# Shaping a minibinder for a GyrI-like domain-containing protein

The target is a GyrI-like domain-containing protein.

Target sequence: MKLVGIRIRCSGEEYVRRIPEAFATLKSRLHEIGEPVEPSRQIGAYVAGDYSDEEDGYWACVEVNAVGKVPEGMVALTVPAQKYAAVPHRGSAEEVGNTYENLHGWIEKQGLVRNPRAWHLEISNWGGADLELFDTLEEKTF

Starting binder: RRRRRRITREEALEQISEGTSLDPVEVVVEEVIDSPGFSPEEKAELVVEVFEAAGIEAEAGYDDNDTIMYVIDEEEN

This is the structural model for those sequences.
């Protein structure tokens, strides 16, 4: 998955405000992105734990068919093919934590193991509607 | 604001072919999950069929609140 968008780094409590602002800015600048996948959607990417400075933050992106020239103030990110457990979120943005807790419990019941070091995805329509949460799983253990 | 549309099994599968990428497949999956015409068991089964029609390995289930959850395993291209 090839992504182009806006990287945010801030204190943890500021992400609730900063993520919607970044997606609104991205939407207004979509015409600068050469080959977006259509229809375009909000694709958030983040590393949940044990991240380096280069992995710190939240990437507010759209998927592209090819990374061309990256617009000023934007970044490119490639997320490899991965194994995910996913759940739709139904409710307010403040309730997303509850949905993650339910997903984590279900993952454990399935005997699966989360990989917090990998890229995780949040996919929604513009304005944050129809949000789906993707927890990245370990493909195998040794 | 967003209208909840009933989707049929045939409509869901018609939109999907082998090699369809994840994001377009997720749009159809969301329509299935939000459809009022399916039980949780039927939703889980159809979600798997939709992913498998795209060539994506999948398993699906639901929790005690009938929330659909699924596992997908993307292949390297």
């Amino acid at each position: 998955m090839k992504l182009v968008g806006i990287r945010i780094r801030c204190s943890g409590e500021e992400y609730v405000r900063r993520i919607p602002e970044a997606f609104a800015t991205l939407k207004s600048r979509l015409h600068e992105i050469g080959e977006p996948v259509e229809p375009s959607r909000q694709i958030g990417a983040y590393v949940a734990g044990d991240y380096s400075d280069e992995e710190d933050g939240y990437w507010a992106c759209v998927e592209v068919n090819a990374v061309g020239k990256v617009p000023e103030g934007m970044v490119a990110l490639t997320v490899p093919a991965q194994k995910y457990a996913a759940v739709p979120h139904r409710g307010s943005a403040e309730e997303v934590g509850n949905t993650y807790e339910n997903l984590h419990g279900w993952i454990e019941k399935q005997g699966l193991v989360r990989n917090p070091r990998a890229w995780h995805l949040e996919i929604s329509n513009w304005g944050g509607a129809d949000l789906e949460l993707f927890d990245t799983l370990e493909e195998k253990t040794f | 604001r967003r209208r909840r549309r009933r989707i049929t099994r045939e409509e869901a599968l018609e939109q999907i072919s082998e090699g369809t990428s994840l994001d377009p497949v997720e749009v159809v999956v969301e329509e299935v999950i939000d459809s009022p015409g399916f039980s949780p068991e039927e939703k889980a089964e159809l979600v798997v069929e939709v992913f498998e029609a795209a060539g994506i390995e999948a398993e699906a289930g639901y929790d005690d609140n009938d929330t659909i959850m699924y596992v997908i395993d993307e292949e390297e291209n």

Everything said here about binding, structures and outcomes alike, is computed rather than measured.

## The second helix, second strand and tail

The first mutant is E30A/E74Q. Binder E30, on the second helix, forms a salt bridge with target R41 but lies near the acidic D130 and E132. In the binder's tail, E74 touches target A81 and pairs backbones with Q82. The mutant scores level with the start, which remains the current lead. Q74 keeps both contacts, while A30 only grazes target E132, so relief from repulsion may offset the lost bridge.

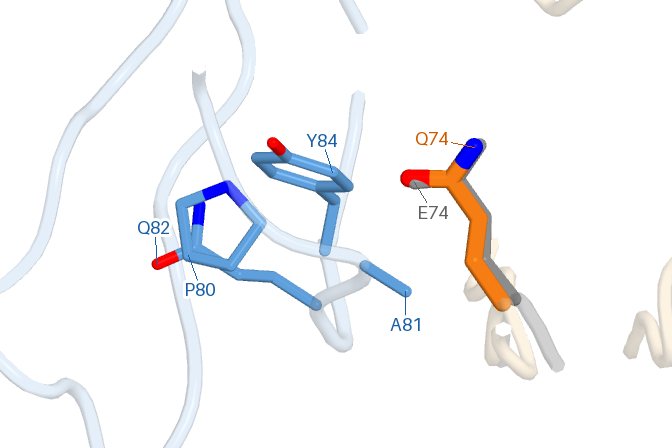
E74Q beside target A81 and Q82, with the old side chain gray, the new one orange and target residues blue. Dashes in these pictures mark polar contacts in a single prediction; the text goes by what most predictions agree on, which may be fewer bonds.

M69W/V71Y enlarges two residues on the binder's second strand. M69 rests against target V87, N102, L103 and W106, and V71 against target K83, A85 and W106. The result is a large predicted loss. No reliable complex emerges; crowding around W106 is plausible, but neither change can be blamed alone.

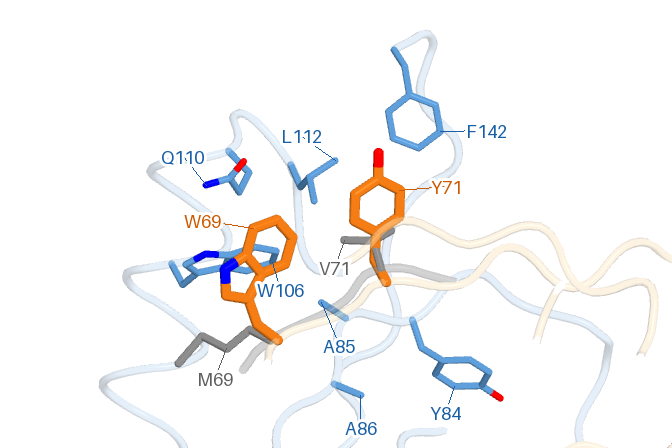
M69W/V71Y near target A85, A86 and W106.

D34Y/E74L changes the same tail position and replaces helix residue D34, which bridges to target R90 near D130. The ranking hardly moves. Y34 leans on target D130, and L74 meets target Y84 while keeping its backbone bond. New packing may compensate for the missing salt bridge.

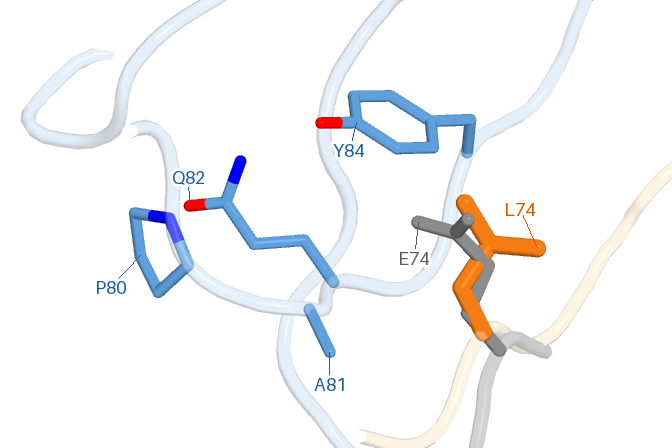
E74L beside target A81, Q82 and Y84.

E30Q/I33V/E74P revisits E30 and E74 and shortens binder I33, which touches target P88. It too ties with the current lead. Q30 hydrogen-bonds to target R90, E132 and the D130 backbone, and V33 still reaches P88. P74 loses the backbone bond to target Q82, as might be expected without an amide hydrogen, perhaps cancelling a benefit on the helix.

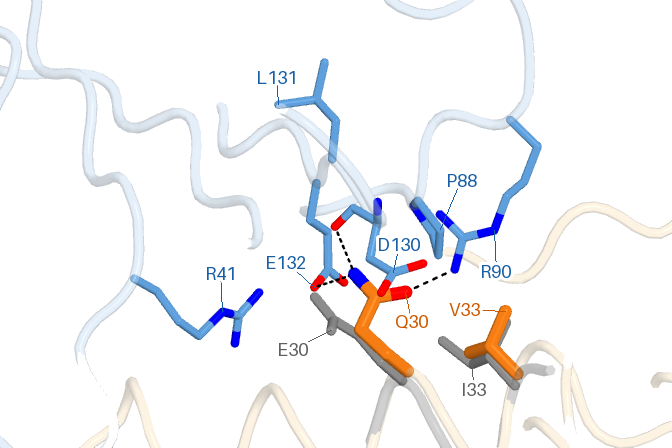
E30Q/I33V facing target P88, R90, D130 and E132.

In Y62R/Y70D/E75S, binder Y62 and E75 start out merely brushing target W106 and A81, respectively. Y70 does more, lying against target A86, pairing with its backbone and hydrogen-bonding to E132. This mutant scores far below the current lead and cannot be placed with confidence. Swapping a ring for a carboxylate near acidic E132 is a likely cause, though the other changes may contribute.

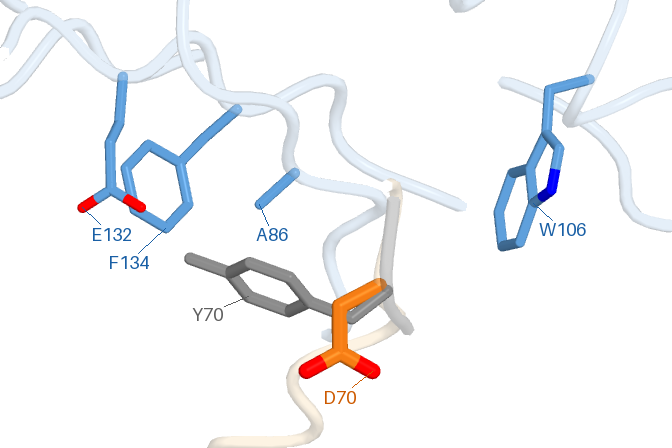
Y70D near target A86, E132 and F134.

## The start of the helix and the tail

D23H/E74Y/E75Q combines changes at those two tail positions with one at binder D23, which bridges to target R41 close to acidic E63. The predicted effect is neutral. H23 nestles against target V37, R41 and I43 and bonds to the P39 backbone, while Y74 touches target Y84. These contacts may simply replace what the salt bridge supplied.

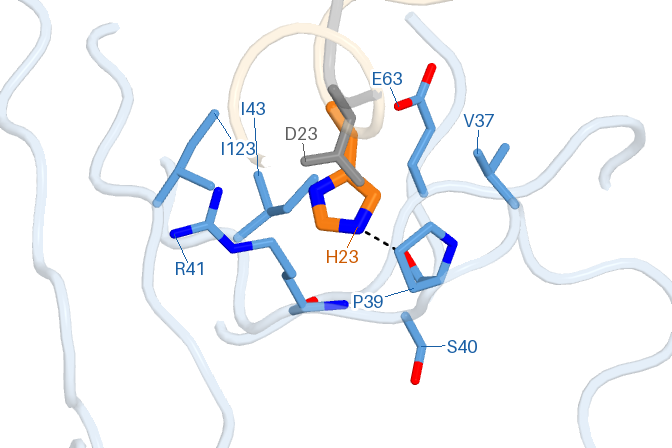
D23H among target V37, P39, R41 and I43.

Next door on the binder, P24Q replaces a proline that has no lasting contact with the target. It brings a predicted gain and becomes the current lead. Q24 lies against target V37 and hydrogen-bonds to the P39 backbone. This lone change earns the credit, probably because glutamine's long, polar side chain reaches a loop that proline cannot.

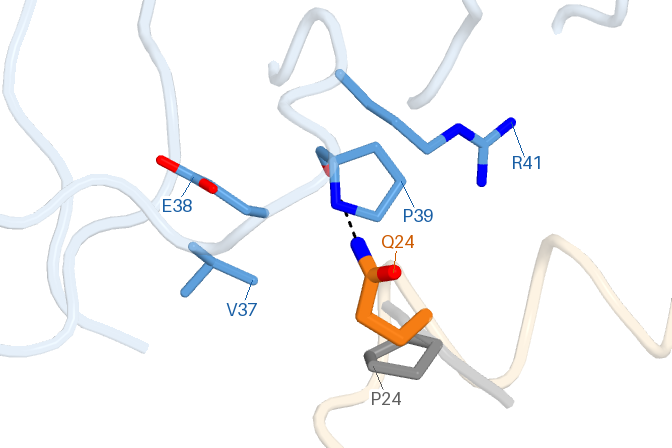
P24Q beside target V37, E38 and P39.

D73N/E74K/E75R removes three acids where the binder's strand meets its tail. D73 touches target K83 near E139, and E74 and E75 lie by target A81. The mutant ranks lower. N73 keeps K83, but K74 loses the backbone bond to target Q82, and R75 finds no stable partner. Since P74 also lacked that bond in a neutral mutant, the added positive charge near target K83 may matter more.

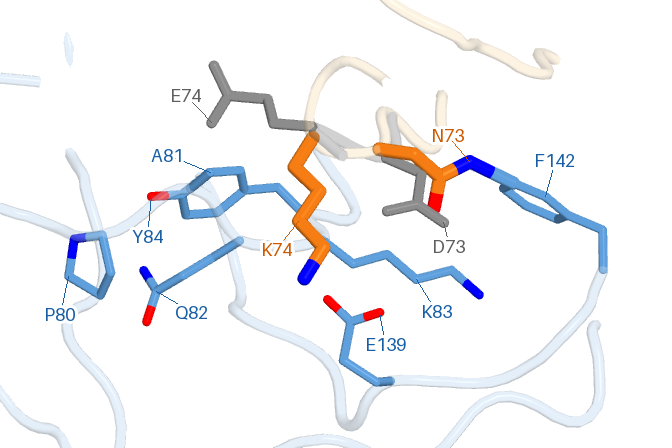
D73N/E74K near target Q82, K83 and E139.

## The helix face and the patch around target W106

L22A/E30D/I33N alters three helix residues: L22 touches target M1, E30 bridges to target R41, and I33 covers target P88. It is expected to hurt badly. D30 bridges to target R90 instead, but A22 loses contact and N33 only skims P88 and R90. Stripping two hydrophobic contacts probably costs more than the new bridge returns.

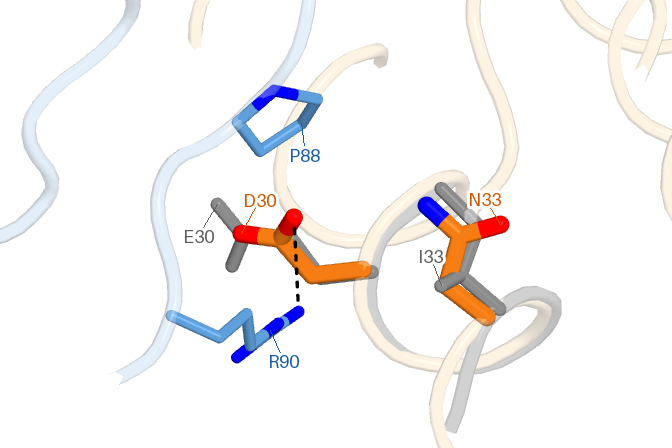
E30D/I33N near target P88 and R90, with the old binder laid onto the new pose.

F38M/M69F changes a binder loop residue with no steady target partner, along with M69 in the patch around target W106. It scores above the current lead, and both changes carry forward. F69 touches the same residues as methionine, M38 stays unengaged, and binder S21 picks up a hydrogen bond to target E63. A rigid phenyl ring may fill the patch better, although its effect is not isolated.

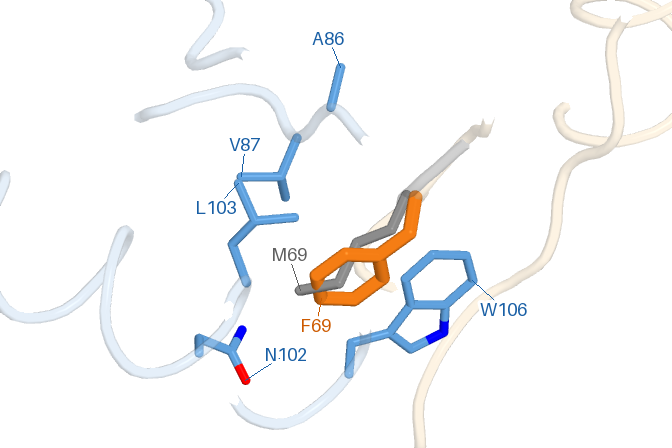
M69F against target V87, N102, L103 and W106.

E26F/P36K/F69M restores that methionine, changes the unengaged loop residue P36, and replaces E26, which touches target F134 near E132. A predicted loss follows. F26 and M69 keep their packing partners and K36 finds none, while binder S21 loses target E63 and D23 loses contacts with target R41 and I43. This fits a preference for a ring at position 69, but a disturbed helix could also explain it.

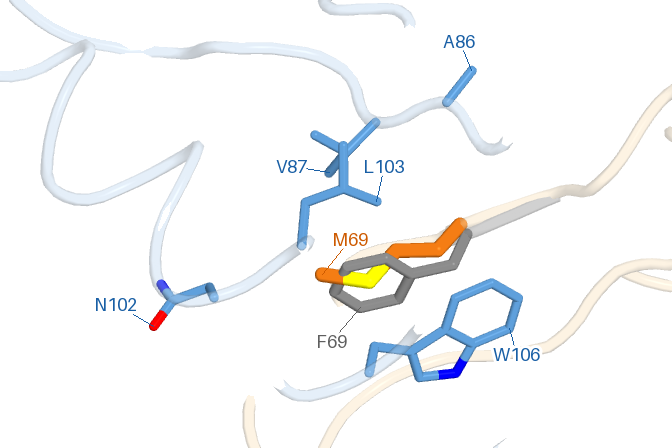
F69M against target V87, N102, L103 and W106.

## Around target V37 and E63

D23S/V25I/D73Q replaces two binder acids and V25, which has no regular target contact. In the current lead, D23 touches target I43 and bonds through its backbone to R41, but sits near E63; D73 is similarly close to target E139. The mutant ranks higher and takes over as the current lead. S23 hydrogen-bonds to E63 and Q73 to E139, while I25 stays off the interface. Binder L22 and E26 also reach target I123. Turning repulsions into hydrogen bonds is the likely benefit, though the credit cannot be divided.

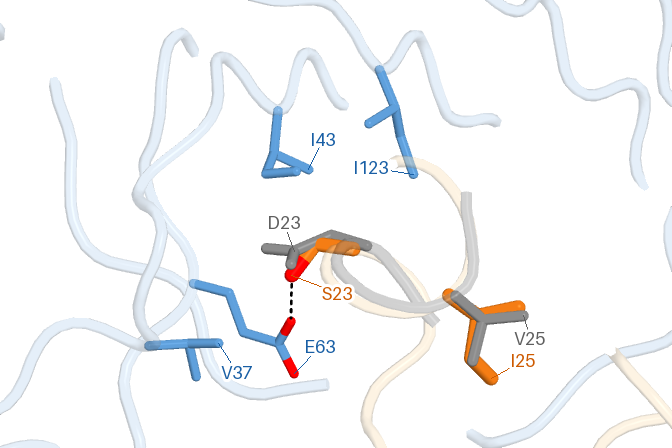
D23S/V25I near target I43, E63 and I123.

S23W/Q24Y/E26I makes this end of the helix more hydrophobic. S23 bonds to target E63, Q24 now engages target V37 and the E38 backbone, and E26 touches target I123 and F134. The combination is expected to hurt. W23 settles on target P39 and R41, and I26 on E132 and F134, but Y24 disengages and both serine bonds to E63 vanish. Bulky rings seem to disrupt a close polar fit.

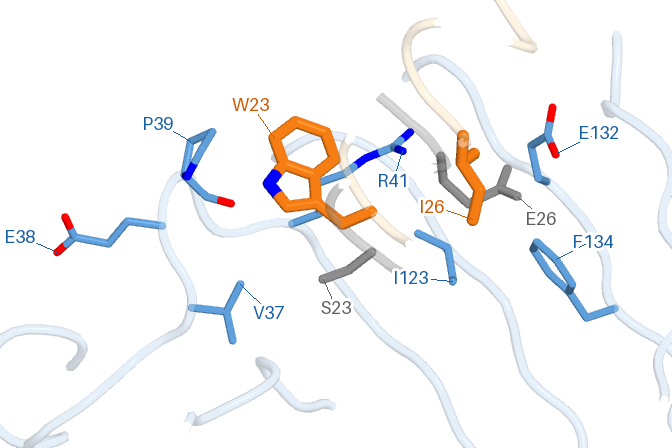
S23W/E26I near target P39, R41, E132 and F134.

Q24A/D34E trims the glutamine at target V37 and lengthens the acid that pairs with target R90. It scores about even, so the current lead stays. E34 preserves the salt bridge, while A24 scarcely reaches the loop. Binder S21 now touches target V37, which may explain why the once helpful glutamine is dispensable here.

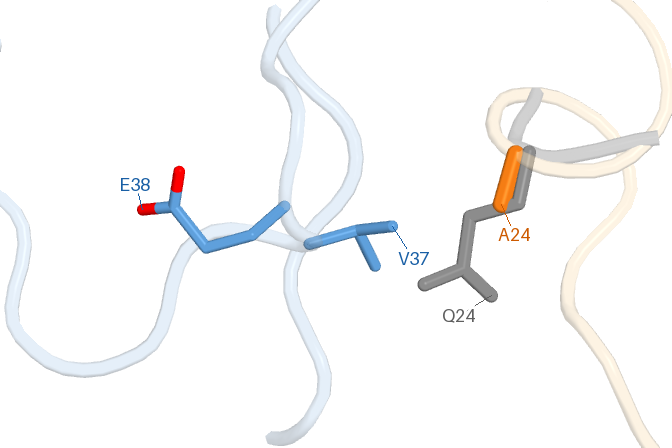
Q24A beside target V37 and E38.

## The strand along target A86 and V87

L22M/Y70W/E75K alters L22, now against target M1, I123 and F134, along with Y70 at target A86 and E132, and the loosely engaged E75. Neither gain nor loss is predicted, and the mutant is set aside. W70 keeps the backbone pairing and spreads over target A86, V87, P88 and E132, but gives up the E132 hydrogen bond. M22 retains only M1, and K75 remains peripheral. Broader packing on the strand may balance thinner packing on the helix.

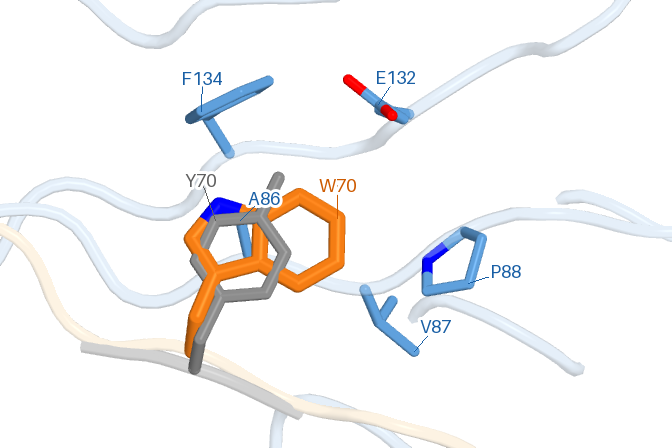
Y70W along target A86, V87, P88 and E132.

R2E/F69Y reverses the charge of binder R2, now without a steady partner, and adds a hydroxyl to the ring beside target W106. The ranking is essentially unchanged, and the current lead holds. E2 stays unengaged, and Y69 keeps target V87, L103 and W106 but not N102, suggesting that either ring serves.

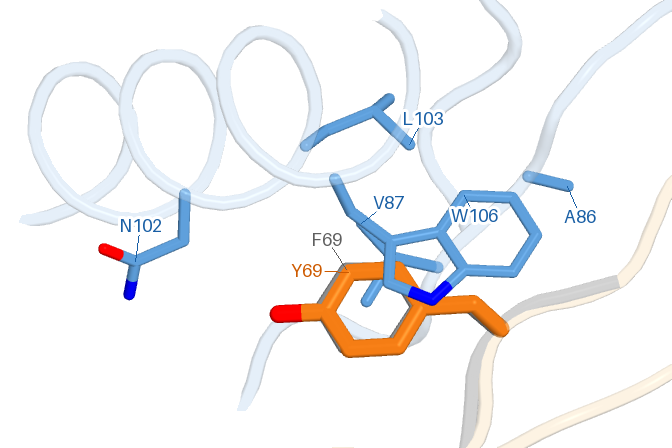
F69Y near target V87, N102, L103 and W106.

## The whole interface

The best design carries D23S/P24Q/V25I/F38M/M69F/D73Q. It ranks far higher than the start, and its interface is predicted with confidence.

Final binder: RRRRRRITREEALEQISEGTSLSQIEVVVEEVIDSPGMSPEEKAELVVEVFEAAGIEAEAGYDDNDTIFYVIQEEEN

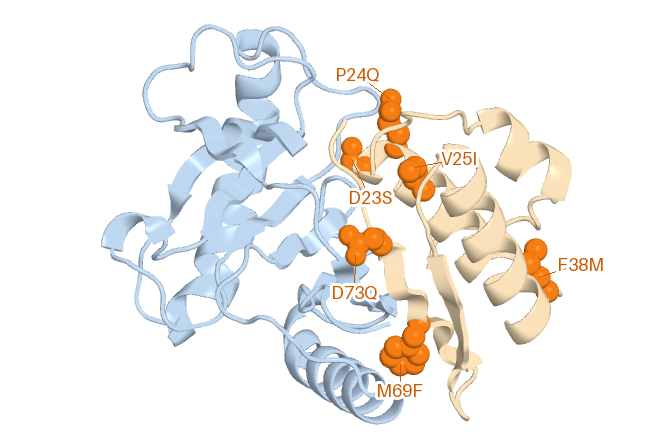
The final complex, with the target pale blue, the binder pale orange and side chains that differ from the start as orange spheres.

The predictions favor a binder whose backbone at positions 70, 72 and 74 pairs with target A86, Y84 and Q82. Along that stretch, they favor phenylalanine or tyrosine at 69, an aromatic at 70, the compact valine at 71 and a neutral hydrogen-bonding residue such as glutamine at 73. Position 74 tolerates varied side chains.

On and beside the helix, they favor serines at 21 and 23 facing target E63, hydrophobic residues at 22 and 33, and glutamine over proline at 24, though alanine can serve. An acid at 34 pairs with target R90 but appears replaceable.

The combinations to avoid, each judged as a group, are large rings at both 69 and 71, an acid at 70 with changes at 62 and 75, bulky hydrophobic residues across 23, 24 and 26, loss of hydrophobic packing at both 22 and 33, and a shift to positive charge across 73 to 75.